A protein surface that mixes greasy side chains with charged ones asks two things of a binder: cover the nonpolar atoms, and leave the charges with water or a suitable partner. The target here, a YcfA family protein from Ferroplasmaceae, offered such a surface across a helix and its neighboring loops.

Target sequence: MIFLTTIKTKKVEKGLNAKGFKLDVKHDHKIFRFYIGEEKTRVYTKISHGEVEIGDRLIGLMARELGINKEQFIKLIDCGLSYSEYIKILIDDNVFKQ

Starting minibinder, 67 residues: QQQLQLQGMIQLASGRRLPYYYSNDGRLYIAYPVRRRRRRYRLLVLDADNGSARAEEVEAEEEEQQQ

The predicted pose of the binder on its target:
């Protein structure tokens, strides 16, 4: 199923935080970085301050930065993709090698 | 009895690497170091089928040398 709608930024924040991402607010942007336990990974995405909703184009960009497609991104924010399932995807796609 | 076979390494942002293992029951295990003790590791047990994770403490020095 293809979602061609917007997602509230607060929903994205909550979903990513539930899946092992930590928010780091910078001067120019917000960074959501993936952690395995207490260890930082190289996987992160960012958005500009002031974004209240995230549209289809930004959803695609954020998904690519997180090493997944748009459908997987929506599932990651919701209940459809677990923390462990996400890690397995990144391992299988060799996202951690670089 | 469960046996863990090293499957590969996860490279962290710091450049450090975490070994990961699959058990014969399909669970993903990642050895996650506890920074309080450099010789002590905490094994983060991830059950990819259930989407749950728990930590187990493992002493890394037990595999350091066999003489």
């Amino acid at each position: 199923m293809i979602f061609l709608t917007t997602i509230k930024t607060k929903k994205v924040e909550k979903g990513l935080n539930a899946k092992g991402f930590k928010l780091d607010v910078k001067h120019d942007h917000k960074i959501f970085r993936f952690y395995i336990g207490e260890e930082k990974t190289r996987v992160y995405t960012k958005i500009s301050h002031g974004e209240v909703e995230i549209g289809d184009r930004l959803i695609g960009l954020m998904a690519r930065e997180l090493g997944i497609n748009k459908e997987q991104f929506i599932k990651l924010i919701d209940c459809g993709l677990s923390y462990s399932e996400y890690i397995k995807i990144l391992i299988d796609d060799n996202v951690f090698k670089q | 009895q469960q046996q863990l076979q090293l499957q590969g390494m996860i490279q962290l942002a710091s450049g450090r690497r975490l070994p990961y293992y699959y058990s014969n029951d399909g669970r993903l295990y990642i050895a996650y170091p506890v920074r309080r003790r450099r010789r002590r590791y905490r094994l983060l047990v991830l059950d990819a089928d259930n989407g749950s994770a728990r930590a187990e403490e493992v002493e890394a020095e037990e595999e350091e040398q066999q003489q």

All structures and changes in binding were computed, and none was checked by experiment.

The binder began with its strands laid against the target. Its I10 touched target I36, I91 and F96, while its L46 rested on Y83, S84 and I87 of the target helix. Binder L12, A13 and Y32 met the charged target loop from E38 to T41. A script chose the edits, applying them each time to the working design, the best one so far.

The first design, S52->A, left predicted binding essentially unchanged and was not kept. Serine in the binder's fifth strand had only grazed target S84, and alanine grazed S82 and S84, so the hydroxyl apparently contributed little.

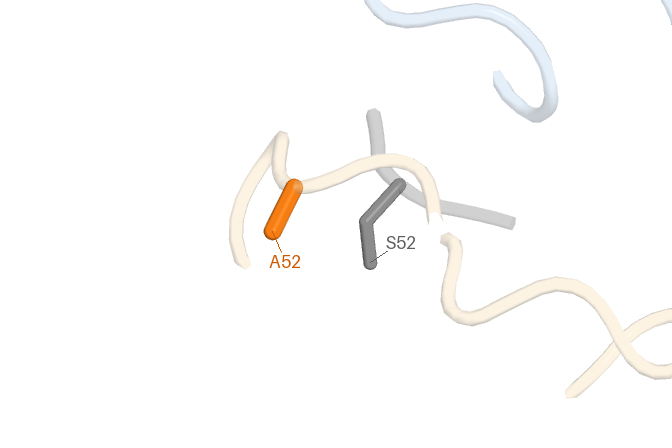
S52->A with the old binder laid onto the new pose, the old side chain gray and the new one orange; target residues, blue when shown, are too distant to appear. In every panel, a dashed line is a polar contact in that particular model; some don't hold up in repeat predictions, and the text doesn't count them.

L28->W with L44->F reduced predicted binding. In the third strand, L28 had rested against target K88 and I91, while L44 in the fourth had brushed I36, G37 and Y83. The edited binder could not be placed reliably, so crowding by the larger rings was only a guess, and neither edit could be blamed alone.

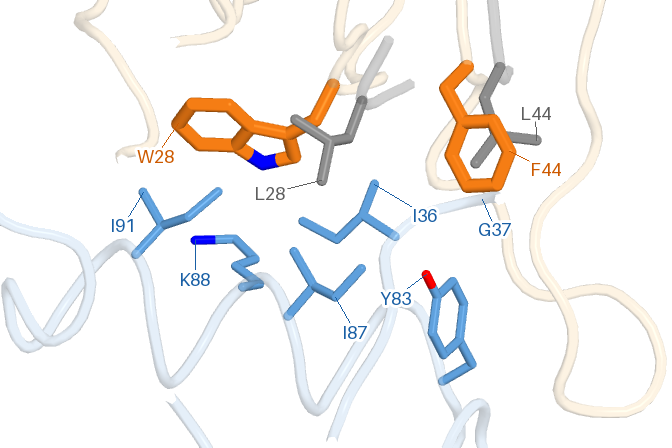
L28->W and L44->F with target I36, G37, Y83, I87, K88 and I91.

Pairing A48->L with S52->A improved predicted binding, and both edits entered the working design. Loop residue A48 had skimmed the target helix, whereas leucine settled against S84 and K88. The backbones of binder G51 and A52 gained hydrogen bonds to target S84, although binder L28 lost touch with K88. Since S52->A alone had been neutral, leucine's longer reach probably mattered, either by itself or together with the alanine.

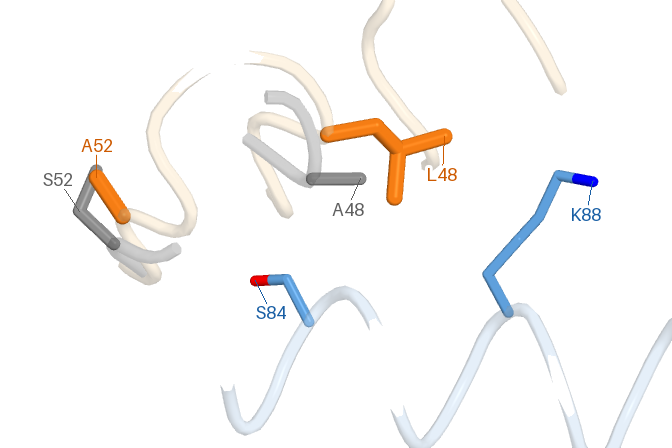
A48->L and S52->A beside target S84 and K88.

A55->D made no appreciable difference in silico and was set aside. Neither residue at this fifth-strand position kept hold of the target, and the new charge could presumably stay in water.

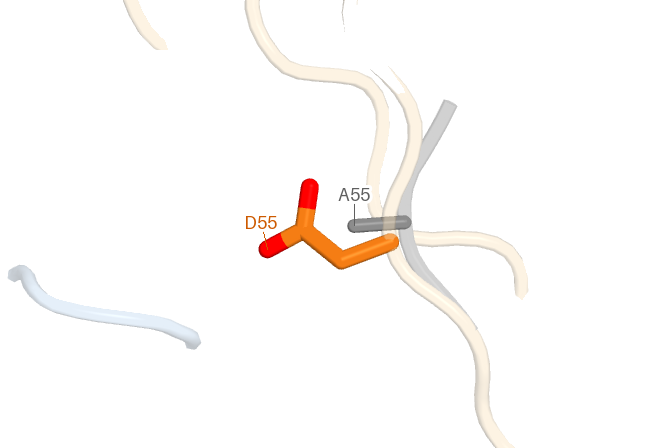
A55->D, with no target residue near enough to draw.

The V34->D design was predicted to bind better and became the working design. Valine in this binder loop had no lasting target contact. Aspartate sat near target E38, normally an unfavorable meeting of like charges, but binder R35 gained a salt bridge to target E39. That neighboring attraction may have outweighed the repulsion.

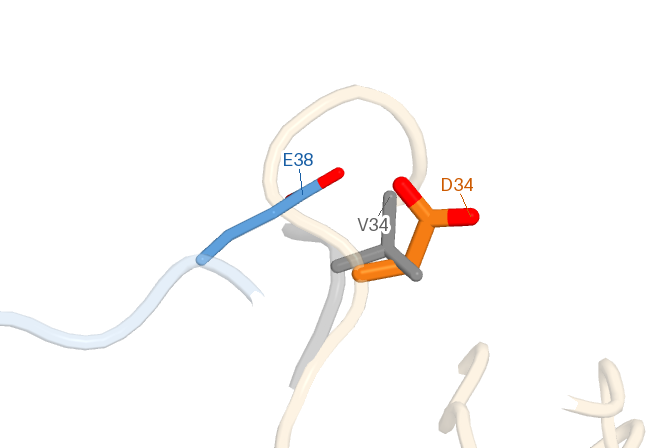
V34->D near target E38, with the old binder laid onto the new pose.

E63->L outperformed the working design in silico and was carried forward. This position in the binder's helix had no stable contact with the target before or after, so the contacts did not explain the gain.

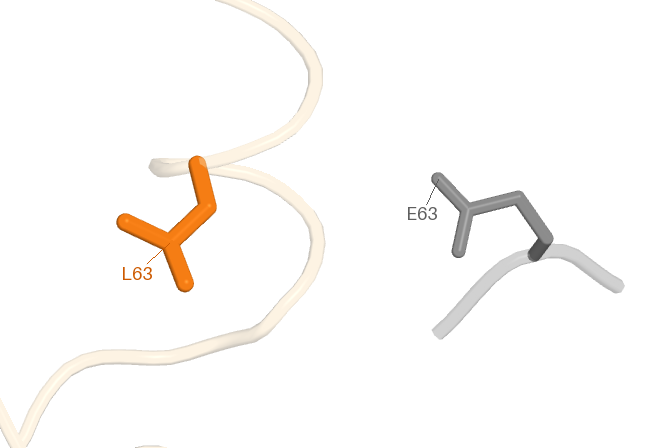
E63->L, with the old binder laid onto the new pose and no target residue in range.

With L46->I, predicted binding fell sharply. Leucine in the fourth strand had covered target Y83, S84 and I87, but isoleucine missed Y83. Binder Y32, L44 and L48 also lost their packing against target E38, I36 and S84, respectively. Isoleucine has the same atoms as leucine but branches closer to the backbone, which suggested that shape mattered here as well as greasiness.

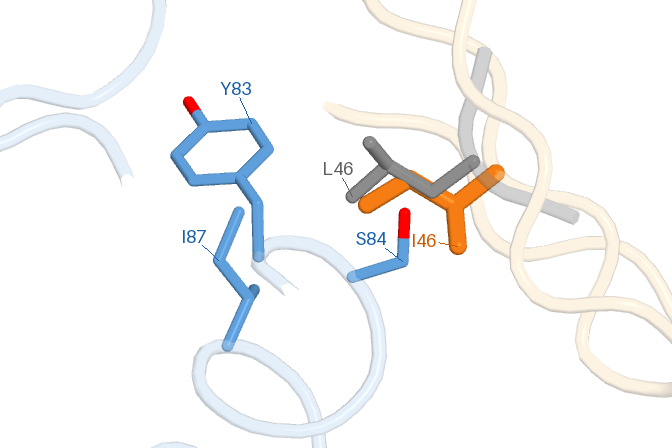
L46->I against target Y83, S84 and I87.

Predicted binding held about steady after V58->A, and the edit was not retained. Neither side chain engaged the target from this spot in the fifth strand. Binder Q11 slipped off target Q98, seemingly at little cost.

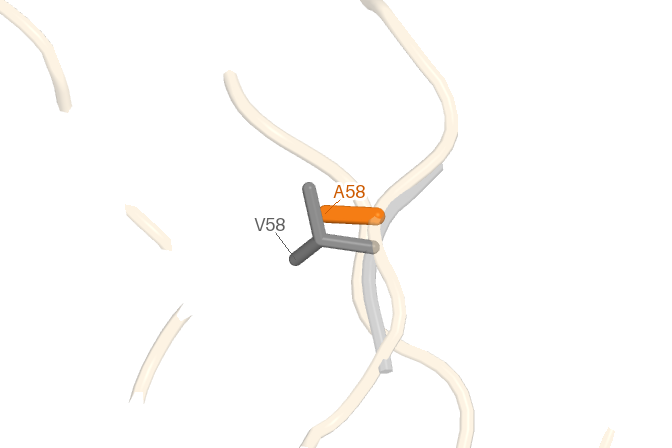
V58->A, with no target residue close enough to show.

The L44->W design was predicted to bind much more weakly. In the working design, L44 lay against target I36 and Y83. Tryptophan kept Y83, added a hydrogen bond to it and reached G37, but let go of I36. Meanwhile, binder Y32 lost its packing on target G37 and E38, and binder L18 came away from E39. The bulky ring may have disturbed its neighbors more than its own contacts could repay.

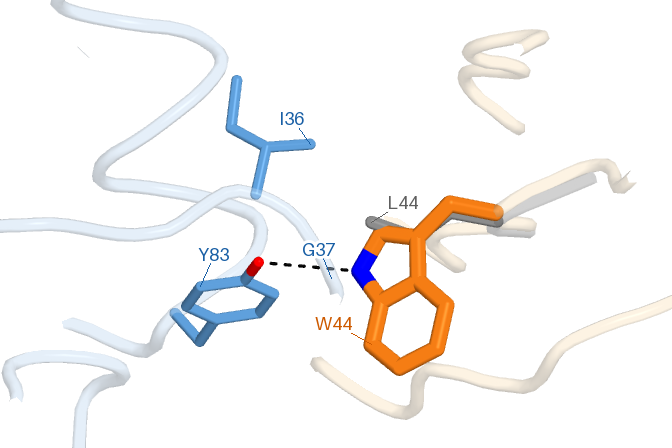
L44->W with target I36, G37 and Y83.

Together, I10->D, R42->H and L46->F greatly reduced predicted binding. Binder I10 and L46 had both covered nonpolar target side chains, while the binder's R42 had only brushed target E38. No trustworthy pose emerged for this design. Burying aspartate among target I36, I91 and F96 would probably be costly, and phenylalanine might not fit against the helix, but the effects could not be separated.

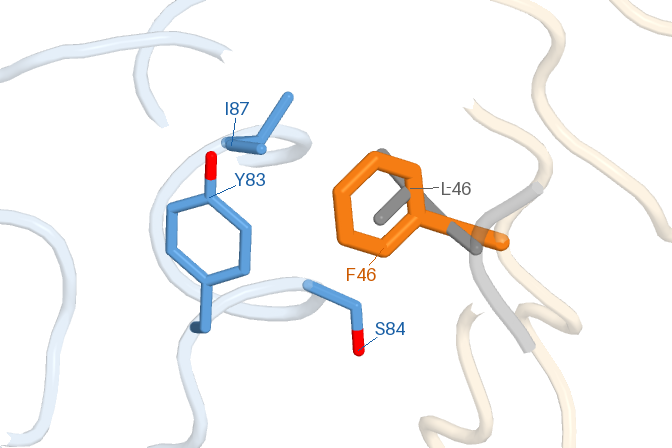
L46->F with target Y83, S84 and I87.

L12->F plus A53->E underperformed by a wide margin in silico. In the first strand, L12 had touched target E39, and phenylalanine extended this to I36, K40 and T41. In the fifth, glutamate only skimmed target G37 and Y83, where alanine had sat snugly on Y83. New hydrogen bonds reached the target backbone at F96 and I36, yet binder I10 and I30 both lost their packing on I36. The ring may have displaced them, or the charge may have suited Y83 poorly.

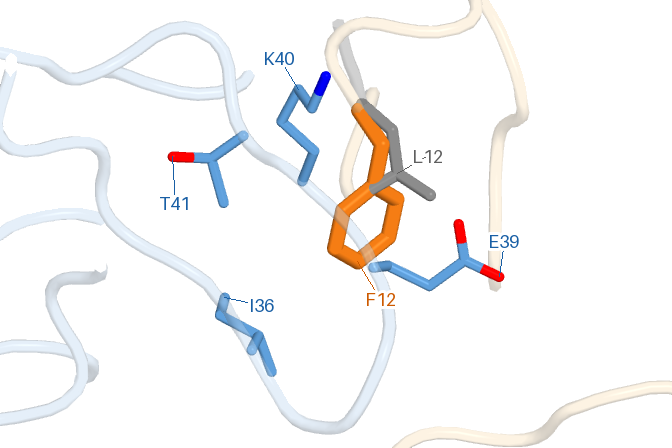
L12->F among target I36, E39, K40 and T41.

On its own, L44->F was predicted to bind far worse. Phenylalanine preserved leucine's contacts with target I36 and Y83 and added G37, but binder Y32 again lost its packing on G37 and E38. Because tryptophan had done the same to Y32, an aromatic ring at binder position 44 seemed to compete with it for the target loop.

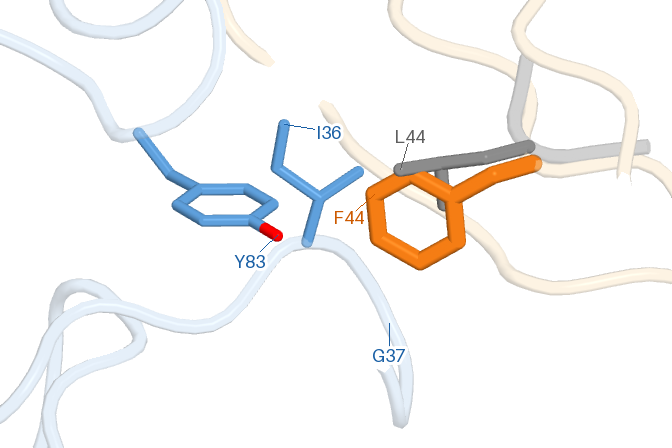
L44->F with target I36, G37 and Y83.

Combining I10->V with D47->I caused a large drop in predicted binding. The shorter valine still touched target I91 and F96 but no longer reached I36. In the fourth strand, isoleucine gave up aspartate's faint contact with target S84. Binder A53 and R54 found new contacts on the target helix, while binder L46 lost Y83 and L48 lost S84. Either edit could have unsettled the fit.

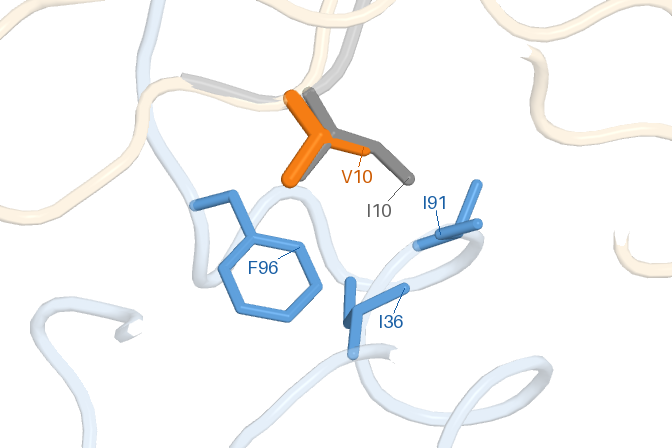
I10->V facing target I36, I91 and F96.

The design carrying Q11->N and A52->P was predicted to bind more weakly. In the first strand, asparagine traded glutamine's packing on target Q98 for hydrogen bonds to the backbone of F96 and K97. Proline, which has no backbone NH, lost alanine's hydrogen bond to target S84. Binder R35 gained a salt bridge to target E38, but binder L28, L44 and L46 each lost nonpolar contact, which the polar gains perhaps could not offset.

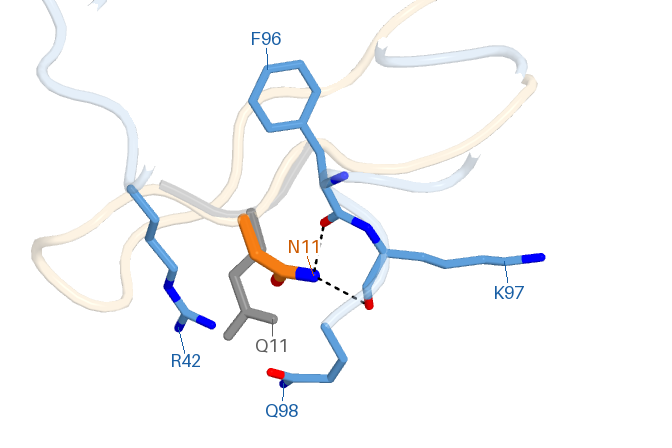
Q11->N with target R42, F96, K97 and Q98.

Predicted binding was heavily reduced by I30->E. Isoleucine in the third strand had leaned on target I36, and the glutamate version had no dependable pose. A likely cause was the cost of pulling a carboxylate out of water and into a nonpolar contact.

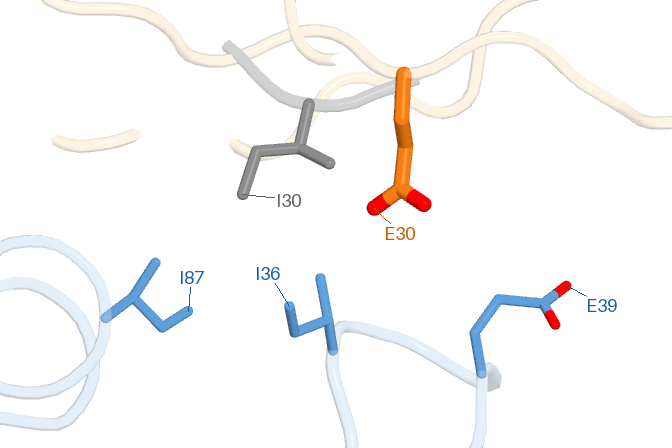
I30->E laid onto the earlier design's pose, with target I36, E39 and I87.

L18->I improved predicted binding and joined the working design. Leucine in the second strand had touched target E39, whereas isoleucine made no persistent contact, and binder Q11 also lost its packing on target Q98. These losses did not account for the gain, although isoleucine's general preference for strands may have helped.

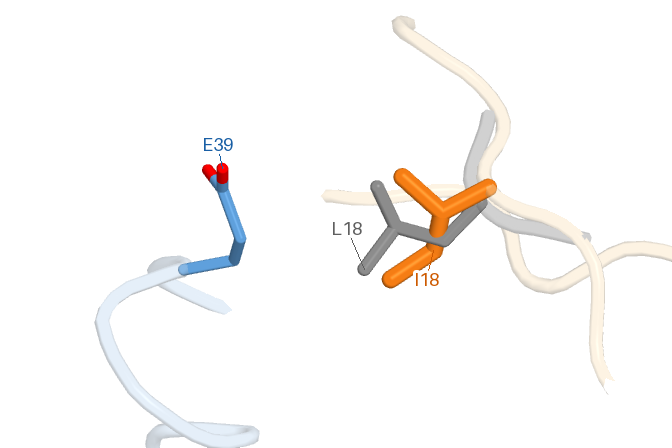
L18->I near target E39.

With Q2->P, L6->F and V45->I, the binder was predicted to bind more tightly, and all three edits were kept. They lay in a loop, the first strand and the fourth strand, respectively. None of these positions held a target contact before or after, leaving both the cause and each edit's share unknown.

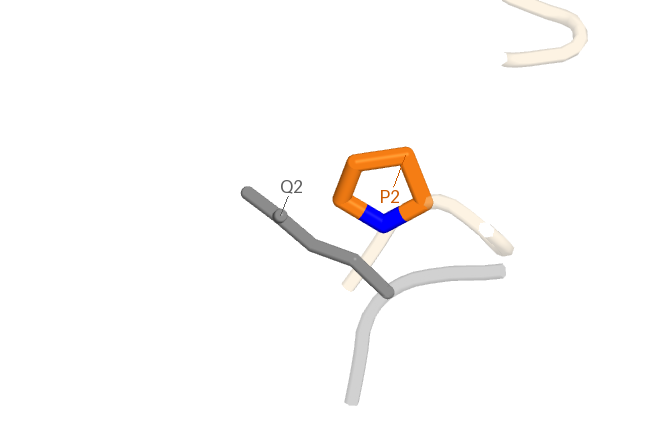
Q2->P, with no target residue within drawing distance.

Q11->V with Q66->M outperformed the working design in silico, and both were adopted. Valine kept the backbone hydrogen bond that Q11 by then made with target F96, and it added packing against F96, K97 and Q98. The backbone of binder L12 also gained a hydrogen bond to target R42. Position 66 in the binder's helix stayed out of steady contact, so the compact, strand-friendly valine was a plausible contributor, though it was not tested alone.

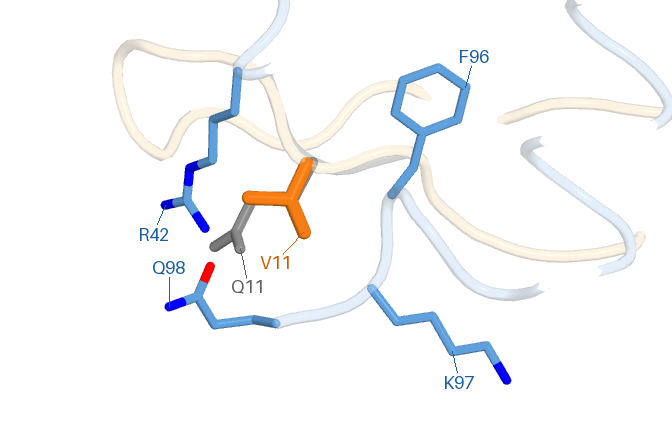
Q11->V with target R42, F96, K97 and Q98.

The combination of L12->N and A13->G was predicted to bind much worse. L12 had touched target E39 and bonded to R42, while A13, in the adjoining loop, had paired its backbone with target K40 and nestled against K40, T41 and R42. Neither replacement held on to the target, and binder I10 and V11 lost packing too. Less nonpolar surface and a more flexible backbone may together have loosened the segment.

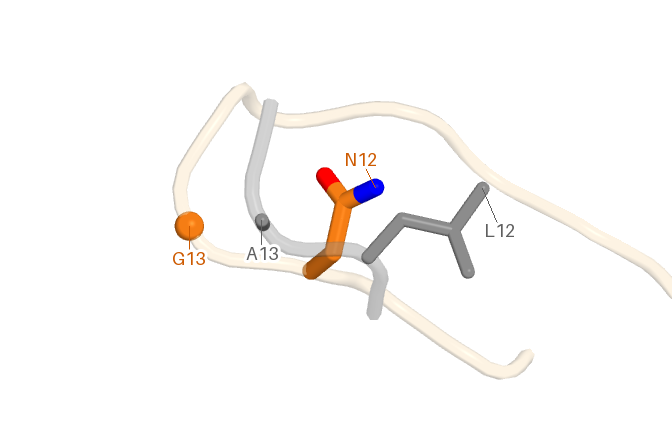
L12->N and A13->G, with the old binder laid onto the new pose and no target residue close enough to draw.

The best design overall therefore carried Q2->P, L6->F, Q11->V, L18->I, V34->D, V45->I, A48->L, S52->A, E63->L and Q66->M. It was predicted to bind far better than the starting binder, and its interface was modelled with confidence.

Final sequence: QPQLQFQGMIVLASGRRIPYYYSNDGRLYIAYPDRRRRRRYRLLILDLDNGAARAEEVEAEELEQMQ

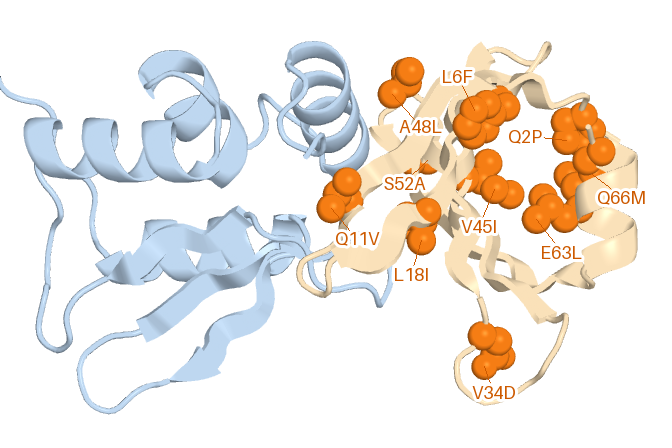
The final complex, with the target pale blue, the binder pale orange and side chains that differ from the start as orange spheres.

Against this target, the predictions favored closely fitted aliphatic side chains over the nonpolar patch formed by I36, Y83, I87, I91 and F96. On the binder, that meant isoleucine at 10 and 30 and leucine at 28, 44 and 46. Along the target helix, they favored binder L48 against S84 and K88, a small A53 against Y83, and backbone hydrogen bonds from G51 and A52 to S84.

At the rim, the favored arrangement put binder V11 alongside target F96 to Q98, with binder L12, A13 and Y32 holding the charged loop through packing and hydrogen bonds. Binder R16 and R42 supplied positive partners for target E39 and E38. Some predicted gains arose away from the interface and offered no contact rule to copy.

The predictions argued most directly against aromatic rings at binder position 44, isoleucine at 46 and a negative charge at 30. Combined edits also cast doubt on shrinking or charging position 10, enlarging 28, replacing L12 or A13, and placing proline at 52 or glutamate at 53. At this site, a side chain's new contacts were best weighed against the packing its neighbors lost.